# Side-chain replacements in a minibinder against a DUF3558 domain-containing protein from Aequorivita

Target sequence: MNKIILLLTIFILTISCGNSEKSKDGSSGSIFKSEIESPCEILSETEIKEVLGIPPEAETTMEEKDRLYSMCKYKWESVPYNSEVRVGDIRKSVDNPAEMYVTIVKDVTAEQFKKAVATYDDGVNQQGIGEMASWSGKKRQVSFFKDGTLVHVYLRTSADEAENKKNVLAMAKSMSEKF

Starting binder sequence: NLPEVDSIEELKDYLIDLVVEYFGPAAVFDVIREIDQIEDKYGEDDVPQEVIDELLADYARAAEERAQ

Predicted starting complex, target first:
Amino acid sequence: MNKIILLLTIFILTISCGNSEKSKDGSSGSIFKSEIESPCEILSETEIKEVLGIPPEAETTMEEKDRLYSMCKYKWESVPYNSEVRVGDIRKSVDNPAEMYVTIVKDVTAEQFKKAVATYDDGVNQQGIGEMASWSGKKRQVSFFKDGTLVHVYLRTSADEAENKKNVLAMAKSMSEKF
Amino acid sequence: NLPEVDSIEELKDYLIDLVVEYFGPAAVFDVIREIDQIEDKYGEDDVPQEVIDELLADYARAAEERAQ
């Protein structure tokens, strides 16, 4: 039995306030409309694999990172892509697992979203993904905004950057439909 | 003039502060992701100085352009 799981369960059942995710649910004493509290919970593993065309039997490594900024990391070691890197005169070919990073930022204004995506000097506005969205090829990322929530989606599954663009746009669209 | 940064942990701390100042806290995900990818590739203790310097320069340039 995992003691960490037991602590989280007890905290949920007994706390009306506090700084944990469960404490936030109970601190105001009201029912909230938002049900997505983790970037790992926006889409199921099955939904993600369907968007990416990853075989259902492929092992997914999923890890929640940096609790403060709500980030979820996915990797598929059995679904590699090859990349080439140059260090001076040397070309190296390396295999990498397909990977996705997702984060959720709550309580974001439209102006704060616009400011946040300005880190992209190559940002391209995208229609049909949330209320506002920006894609950056350099970052392999889409950021979208809907109803006070900002979501960043990074995705690299292929050596072909056109495939990476297609996949991250499709993923961001699917995720945006959950808000 | 860029600060002297010689560890990935110092880089992360500095870049988070820089991004919050110029782009707001909603942009910090970019830093956290890029640092995590670097740590995955090299390990926390073996990150080449060139990798640290390049990422620092990229964000410093973006911040400088924003300040215009």

All structures and outcomes are computed, with each effect drawn from a comparison of predicted interfaces rather than from measurement.

## Helix 2 and the target surface around M71

Round 1 makes the replacement F29Y in binder helix 2, where F29 sits among target M71, Y101, V102, T103, Q141 and H152. Due to this replacement, the predicted interaction is severely undermined. Y29 lies against target Y69, T103 and V105 instead, and binder D30 loses its salt bridge to target K139. The pocket probably fits phenylalanine too closely to accept an added hydroxyl.

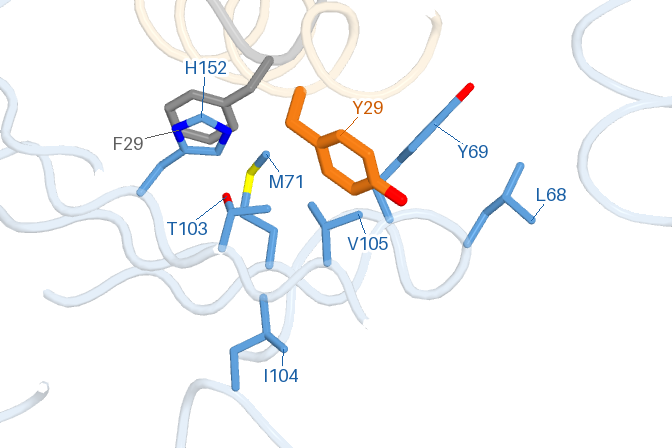
F29Y near target Y69, M71, T103 and H152, with the old side chain gray, the new one orange and target residues blue. These views use one predicted model apiece and draw its polar contacts as dashes; the discussion ignores those that don't recur across predictions.

Round 2 introduces I32Y one turn along the helix, where I32 touches target Y69 and M71. Predicted binding is better than that of the parent sequence. Y32 keeps M71 and trades Y69 for target R67 and L68, while binder V28 also reaches L68. The broad ring probably covers this loop more fully than isoleucine can. I32Y is carried forward into the parent sequence.

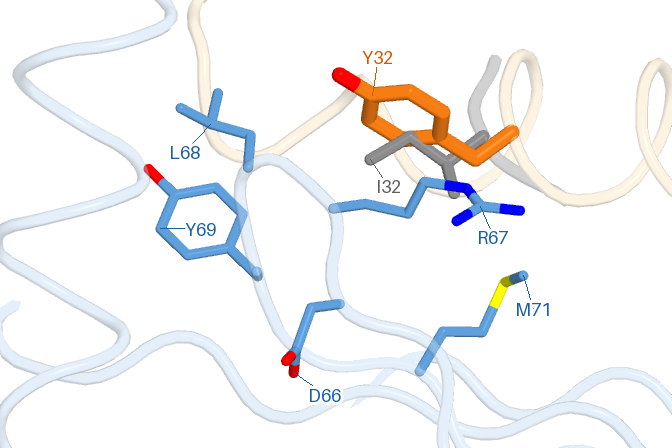
I32Y beside target R67, L68, Y69 and M71.

Round 3 combines D30N, Y32W and E34N. Binder D30 and E34 both form salt bridges with target K139, and Y32 rests on the target's R67 loop. With these replacements, predicted affinity falls sharply. N30 keeps a hydrogen bond to target Q141, N34 has no stable partner, and W32 holds target R67 and M71 but not L68. Removing both charges that face K139 may be costly, though the tryptophan could also be responsible.

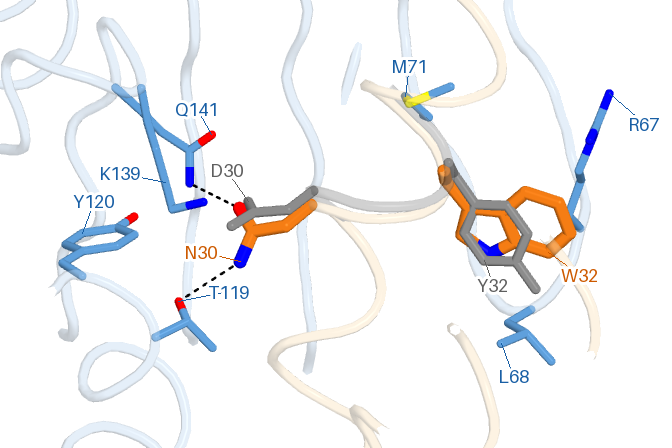
Y32W and D30N with target R67, L68, M71, K139 and Q141.

## Helix 2 across the target strands

Round 4 tests R33M. Binder R33 lies on target Y101 and Y154 and hydrogen bonds to Q141. The modelled interaction is greatly weakened by this replacement. M33 keeps both tyrosines and adds target M71, T103 and H152, but the Q141 bond disappears and the binder shifts, breaking the backbone hydrogen bond from its A26 to H152. Arginine's polar tip probably helps position the helix, a role that extra nonpolar contact does not fill.

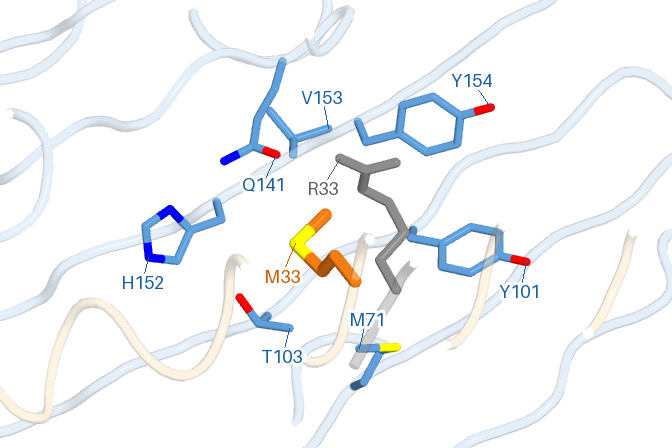
R33M among target Y101, Q141, H152 and Y154.

Round 5 brings together F23I, Q37V and E54Q. Binder F23, in helix 1, touches target A118 and T119; Q37 hydrogen bonds to target E99 and Y154; and E54, in helix 3, has no stable contact. The variant is expected to bind far less well than the parent sequence. I23 retains only T119, and V37 touches target Y101 and Y154 but cannot make side-chain hydrogen bonds. Either loss could contribute.

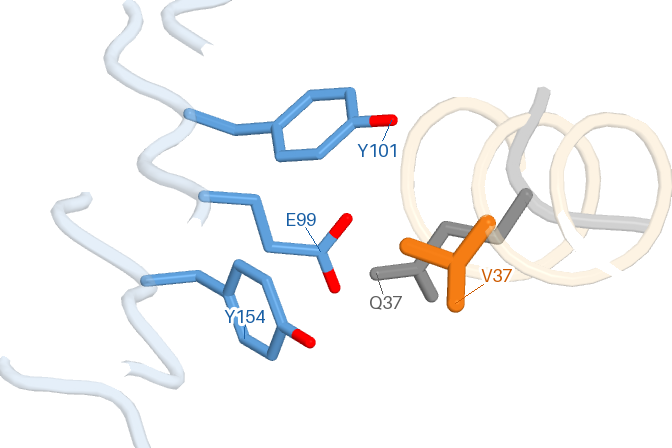
Q37V facing target E99, Y101 and Y154.

Round 6 applies F29V to the binder ring seated between target M71, Y101 and H152. With valine here, affinity will probably decrease steeply. V29 touches target Y69, T103, V105 and H152 but no longer reaches M71, Y101 or Q141. Since both a larger and a smaller side chain fare poorly, the pocket appears to select for shape as well as hydrophobicity.

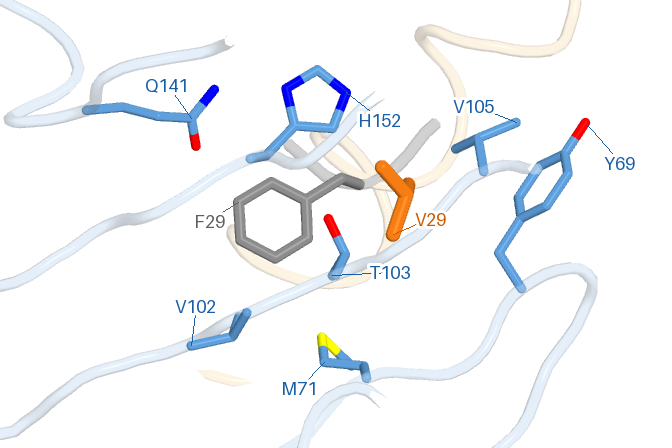
F29V near target M71, T103, V105 and H152.

Round 7 makes F23Q, A26Y and Q37R. Binder F23 rests on target A118 and T119, the A26 backbone bonds to target H152, and Q37 bonds to target E99 and Y154. Due to these replacements, the predicted interaction is strongly undermined. Q23 only grazes T119, while Y26 keeps the backbone bond and reaches target V105, V108 and Q112. R37 gains a salt bridge to E99 but approaches the like-charged target R156. Lost packing, added bulk and repulsion are all possible causes.

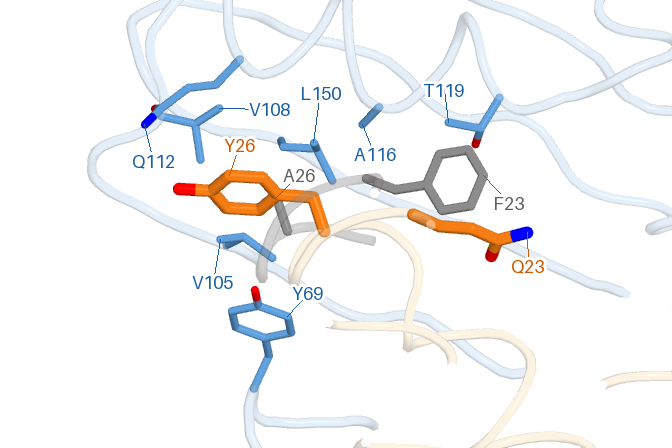
A26Y and F23Q with target V105, V108, Q112, A116 and T119.

Round 8 combines F29D, Y32Q and E54H, replacing the binder's pocket ring, its ring on the target's R67 loop and a residue without stable contacts. Predicted binding is far worse than that of the parent sequence. No reliable binding arrangement emerges, so new contacts cannot be assigned. Burying a carboxylate in a largely nonpolar pocket is a likely penalty, although F29D is not tested alone.

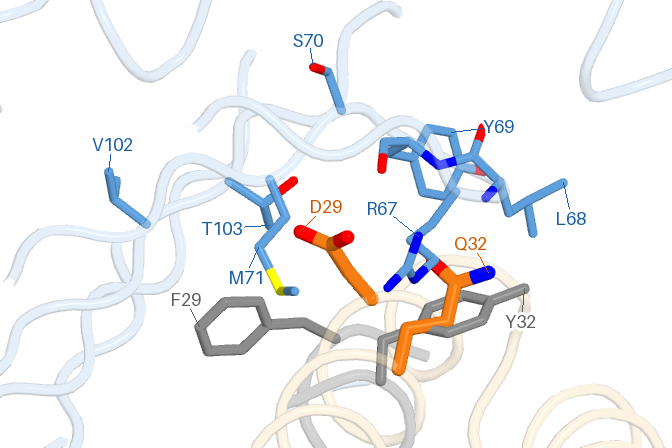
F29D and Y32Q laid onto the parent sequence's pose, near target R67, L68, M71 and T103.

## Helix 3 and the length of helix 2

Round 9 introduces E50D in binder helix 3, where E50 has no lasting contact with the target. With this replacement, affinity will probably stay put. D50 also lacks a partner, so shortening this peripheral side chain seems to matter little. The parent sequence is retained.

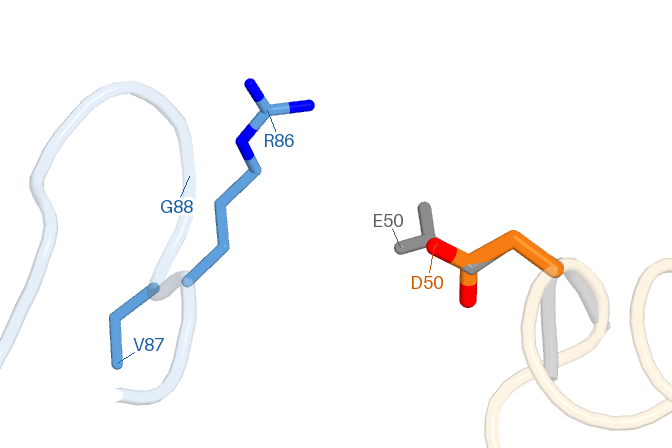
E50D near target R86, V87 and G88.

Round 10 tests P25K, Y32V and R33K. Binder P25 brushes target L68 and Y69, Y32 covers target R67, L68 and M71, and R33 bonds to target Q141. Together the replacements greatly weaken the modelled interaction. K25 skims target V105, K106 and D107, and V32 falls back to Y69 and M71, the partners of the original isoleucine. K33 stays on target Y101 and Y154 without the Q141 bond. These losses at positions 32 and 33 plausibly add up.

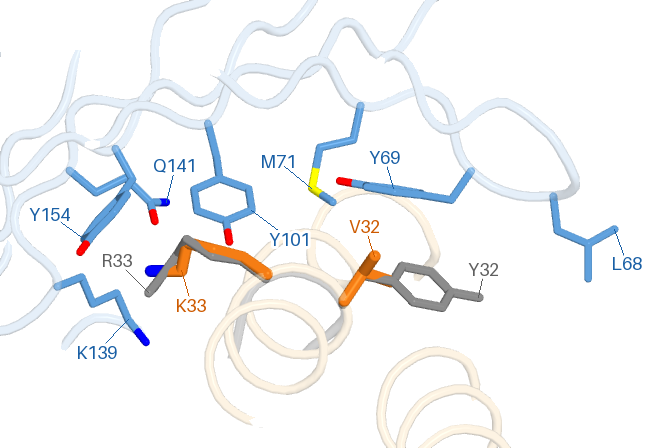
R33K and Y32V with target Y69, M71, Y101, Q141 and Y154.

Round 11 makes R33K, E34L and Y42W. Binder R33 bonds to target Q141, E34 pairs with target K139, and Y42 has no stable contact. Computed binding falls far below that of the parent sequence. The binder shifts, and L34 and W42 meet T9 and I5, respectively, near the target's N-terminus. K33 keeps the Q141 bond this time, so that bond alone is evidently not enough. The lost K139 salt bridge may contribute.

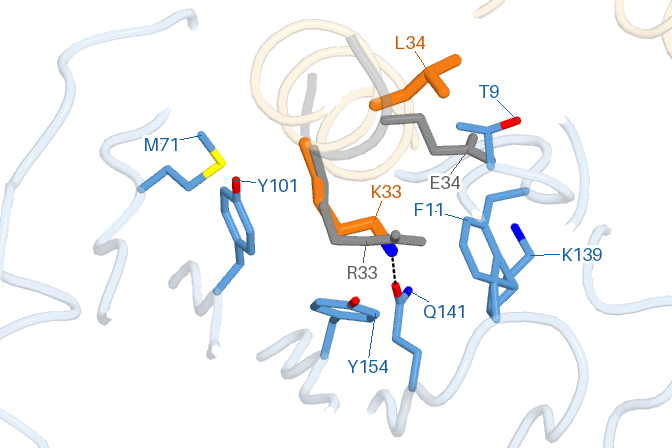
R33K and E34L with target T9, Y101, K139, Q141 and Y154.

Round 12 applies E50M to the binder's unpartnered helix 3 glutamate. Affinity is expected to remain about the same. M50 settles against target R86, but this peripheral contact apparently adds little, and the replacement is not kept.

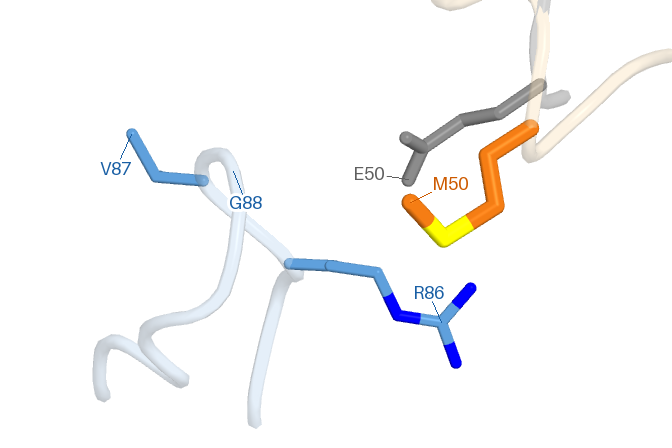
E50M beside target R86, V87 and G88.

Round 13 combines A26F, F29Y and R33N on successive turns of binder helix 2, where the parent residues engage target H152, the pocket and Q141, respectively. Due to these replacements, the predicted interaction is severely undermined. The binder has no dependable placement. F29Y is already damaging alone, so the effects of enlarging position 26 and shortening position 33 remain unresolved.

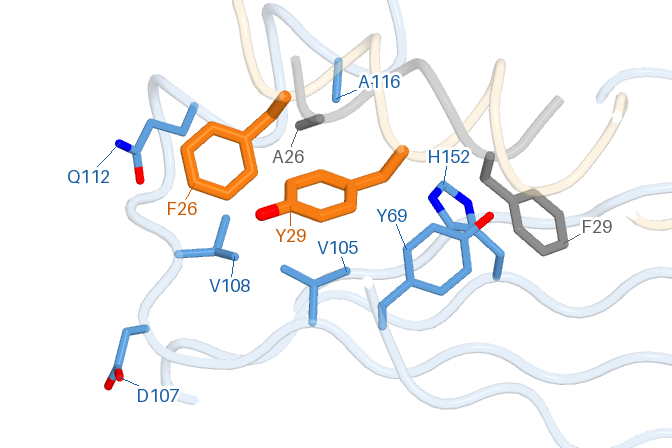
F29Y and A26F near target Y69, V105, V108, A116 and H152.

## The polar contacts and the rim

Round 14 introduces K12E, D30S and R66Q. Binder K12, in helix 1, has no stable contact; D30 pairs with target K139 and bonds to Q141; and R66, in helix 3, grazes target K115 and A118. Predicted binding is better than that of the parent sequence. S30 gives up the salt bridge but still touches K139 and bonds to Q141, while E12 makes no contact and Q66 remains marginal. Binder R33 gains a hydrogen bond to the K139 backbone, Y59 also bonds to K139, and F29 reaches target V153.

The smaller serine may let its neighbours settle closer, and Q66 may ease repulsion from K115, but no replacement can be credited individually. All three are carried forward.

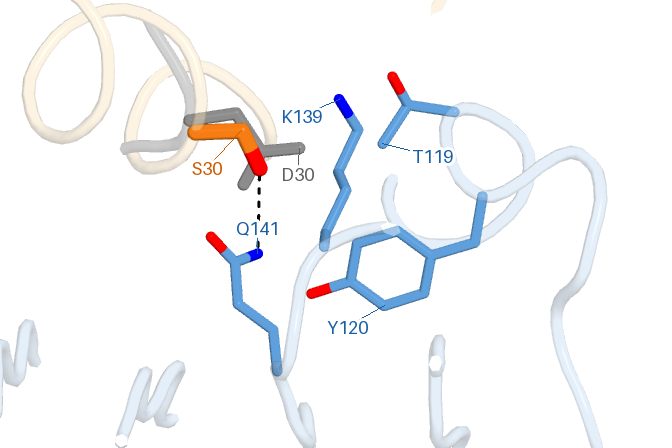
D30S among target T119, Y120, K139 and Q141.

Round 15 tests F29M, R33Y and Q37H. Binder F29 fills the pocket, R33 bonds to target K139 and Q141, and Q37 bonds to target E99 and Y154. With these replacements, affinity will probably decrease sharply. No trustworthy complex is obtained. Exchanging a flat ring for a flexible chain, and two slender polar side chains for rings, probably spoils the fit along this face.

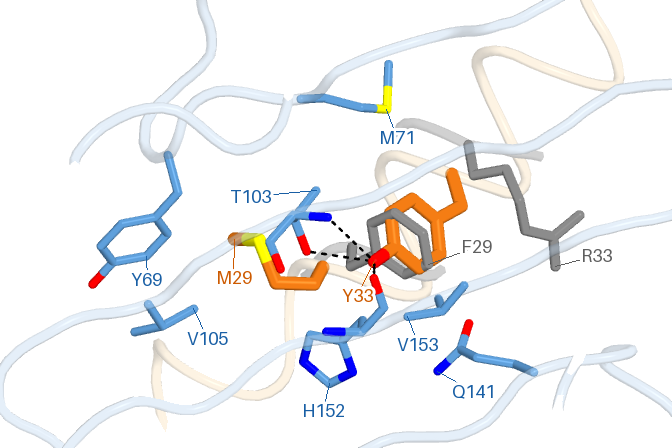
F29M and R33Y with target M71, T103, Q141, H152 and V153.

Round 16 makes P25K, D58E and E65K. Binder P25 lightly touches target L68 and Y69, D58 has no stable partner, and E65 lies near the like-charged target D121. The predicted interaction is essentially undisturbed. K25 rests on L68 and Y69, E58 forms a salt bridge with target K139, and K65 bonds to the D121 backbone. Binder R33, however, loses its bond to the K139 backbone. The gains may offset that loss or be too exposed to matter, and the parent sequence stands.

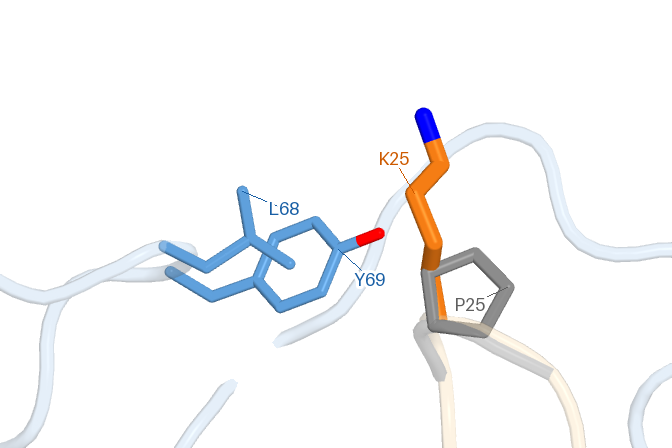
P25K beside target L68 and Y69.

Round 17 applies E50D to the updated parent sequence, in which E50 just brushes target G88. Expected binding is on par with that of the parent sequence. D50 grazes target R86 instead, again suggesting a tolerant position, and is not kept.

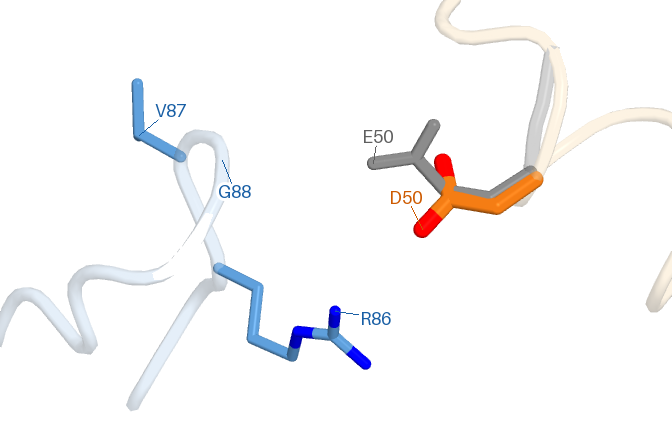
E50D with target R86, V87 and G88.

## What the target asks of a binder

The best design comes from round 14 and carries K12E, D30S, I32Y and R66Q. It is predicted to bind far better than the starting design, with a confidently modelled interface.

Its sequence is: NLPEVDSIEELEDYLIDLVVEYFGPAAVFSVYREIDQIEDKYGEDDVPQEVIDELLADYARAAEEQAQ

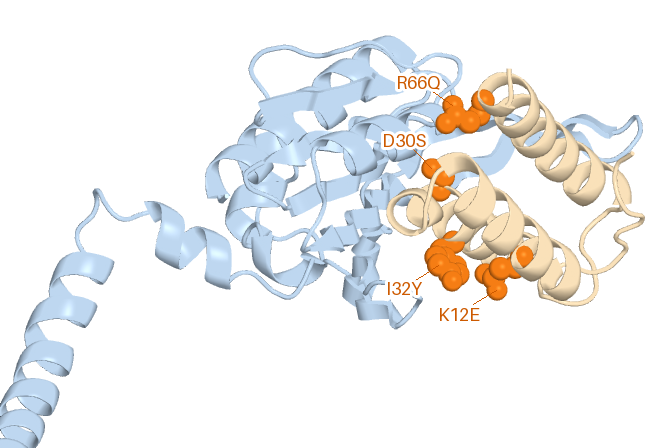
The whole final complex, with the target pale blue, the binder pale orange and side chains that differ from the start as orange spheres.

The predictions favor an interface carried by binder helix 2. Single replacements support phenylalanine at position 29 for the pocket around target M71, Y101 and H152, tyrosine at 32 for the R67 loop, and arginine at 33 to lie across target Y101 and Y154 while bonding to Q141.

Combined replacements give weaker support for binder F23 against target A118 and T119, a small residue at 26, serine at 30, an acid at 34 facing target K139, and glutamine at 37 between target E99 and Y154. Binder D36 and D40 supply acids for target K65 and K73, though neither is varied.

Reshaping the ring at position 29 or removing the polar tip at 33 is best avoided, as is stripping the polar contacts of 34 and 37. Position 50 tolerates both aspartate and methionine, and the added rim contacts tried at 25, 50, 58 and 65 bring no clear predicted gain.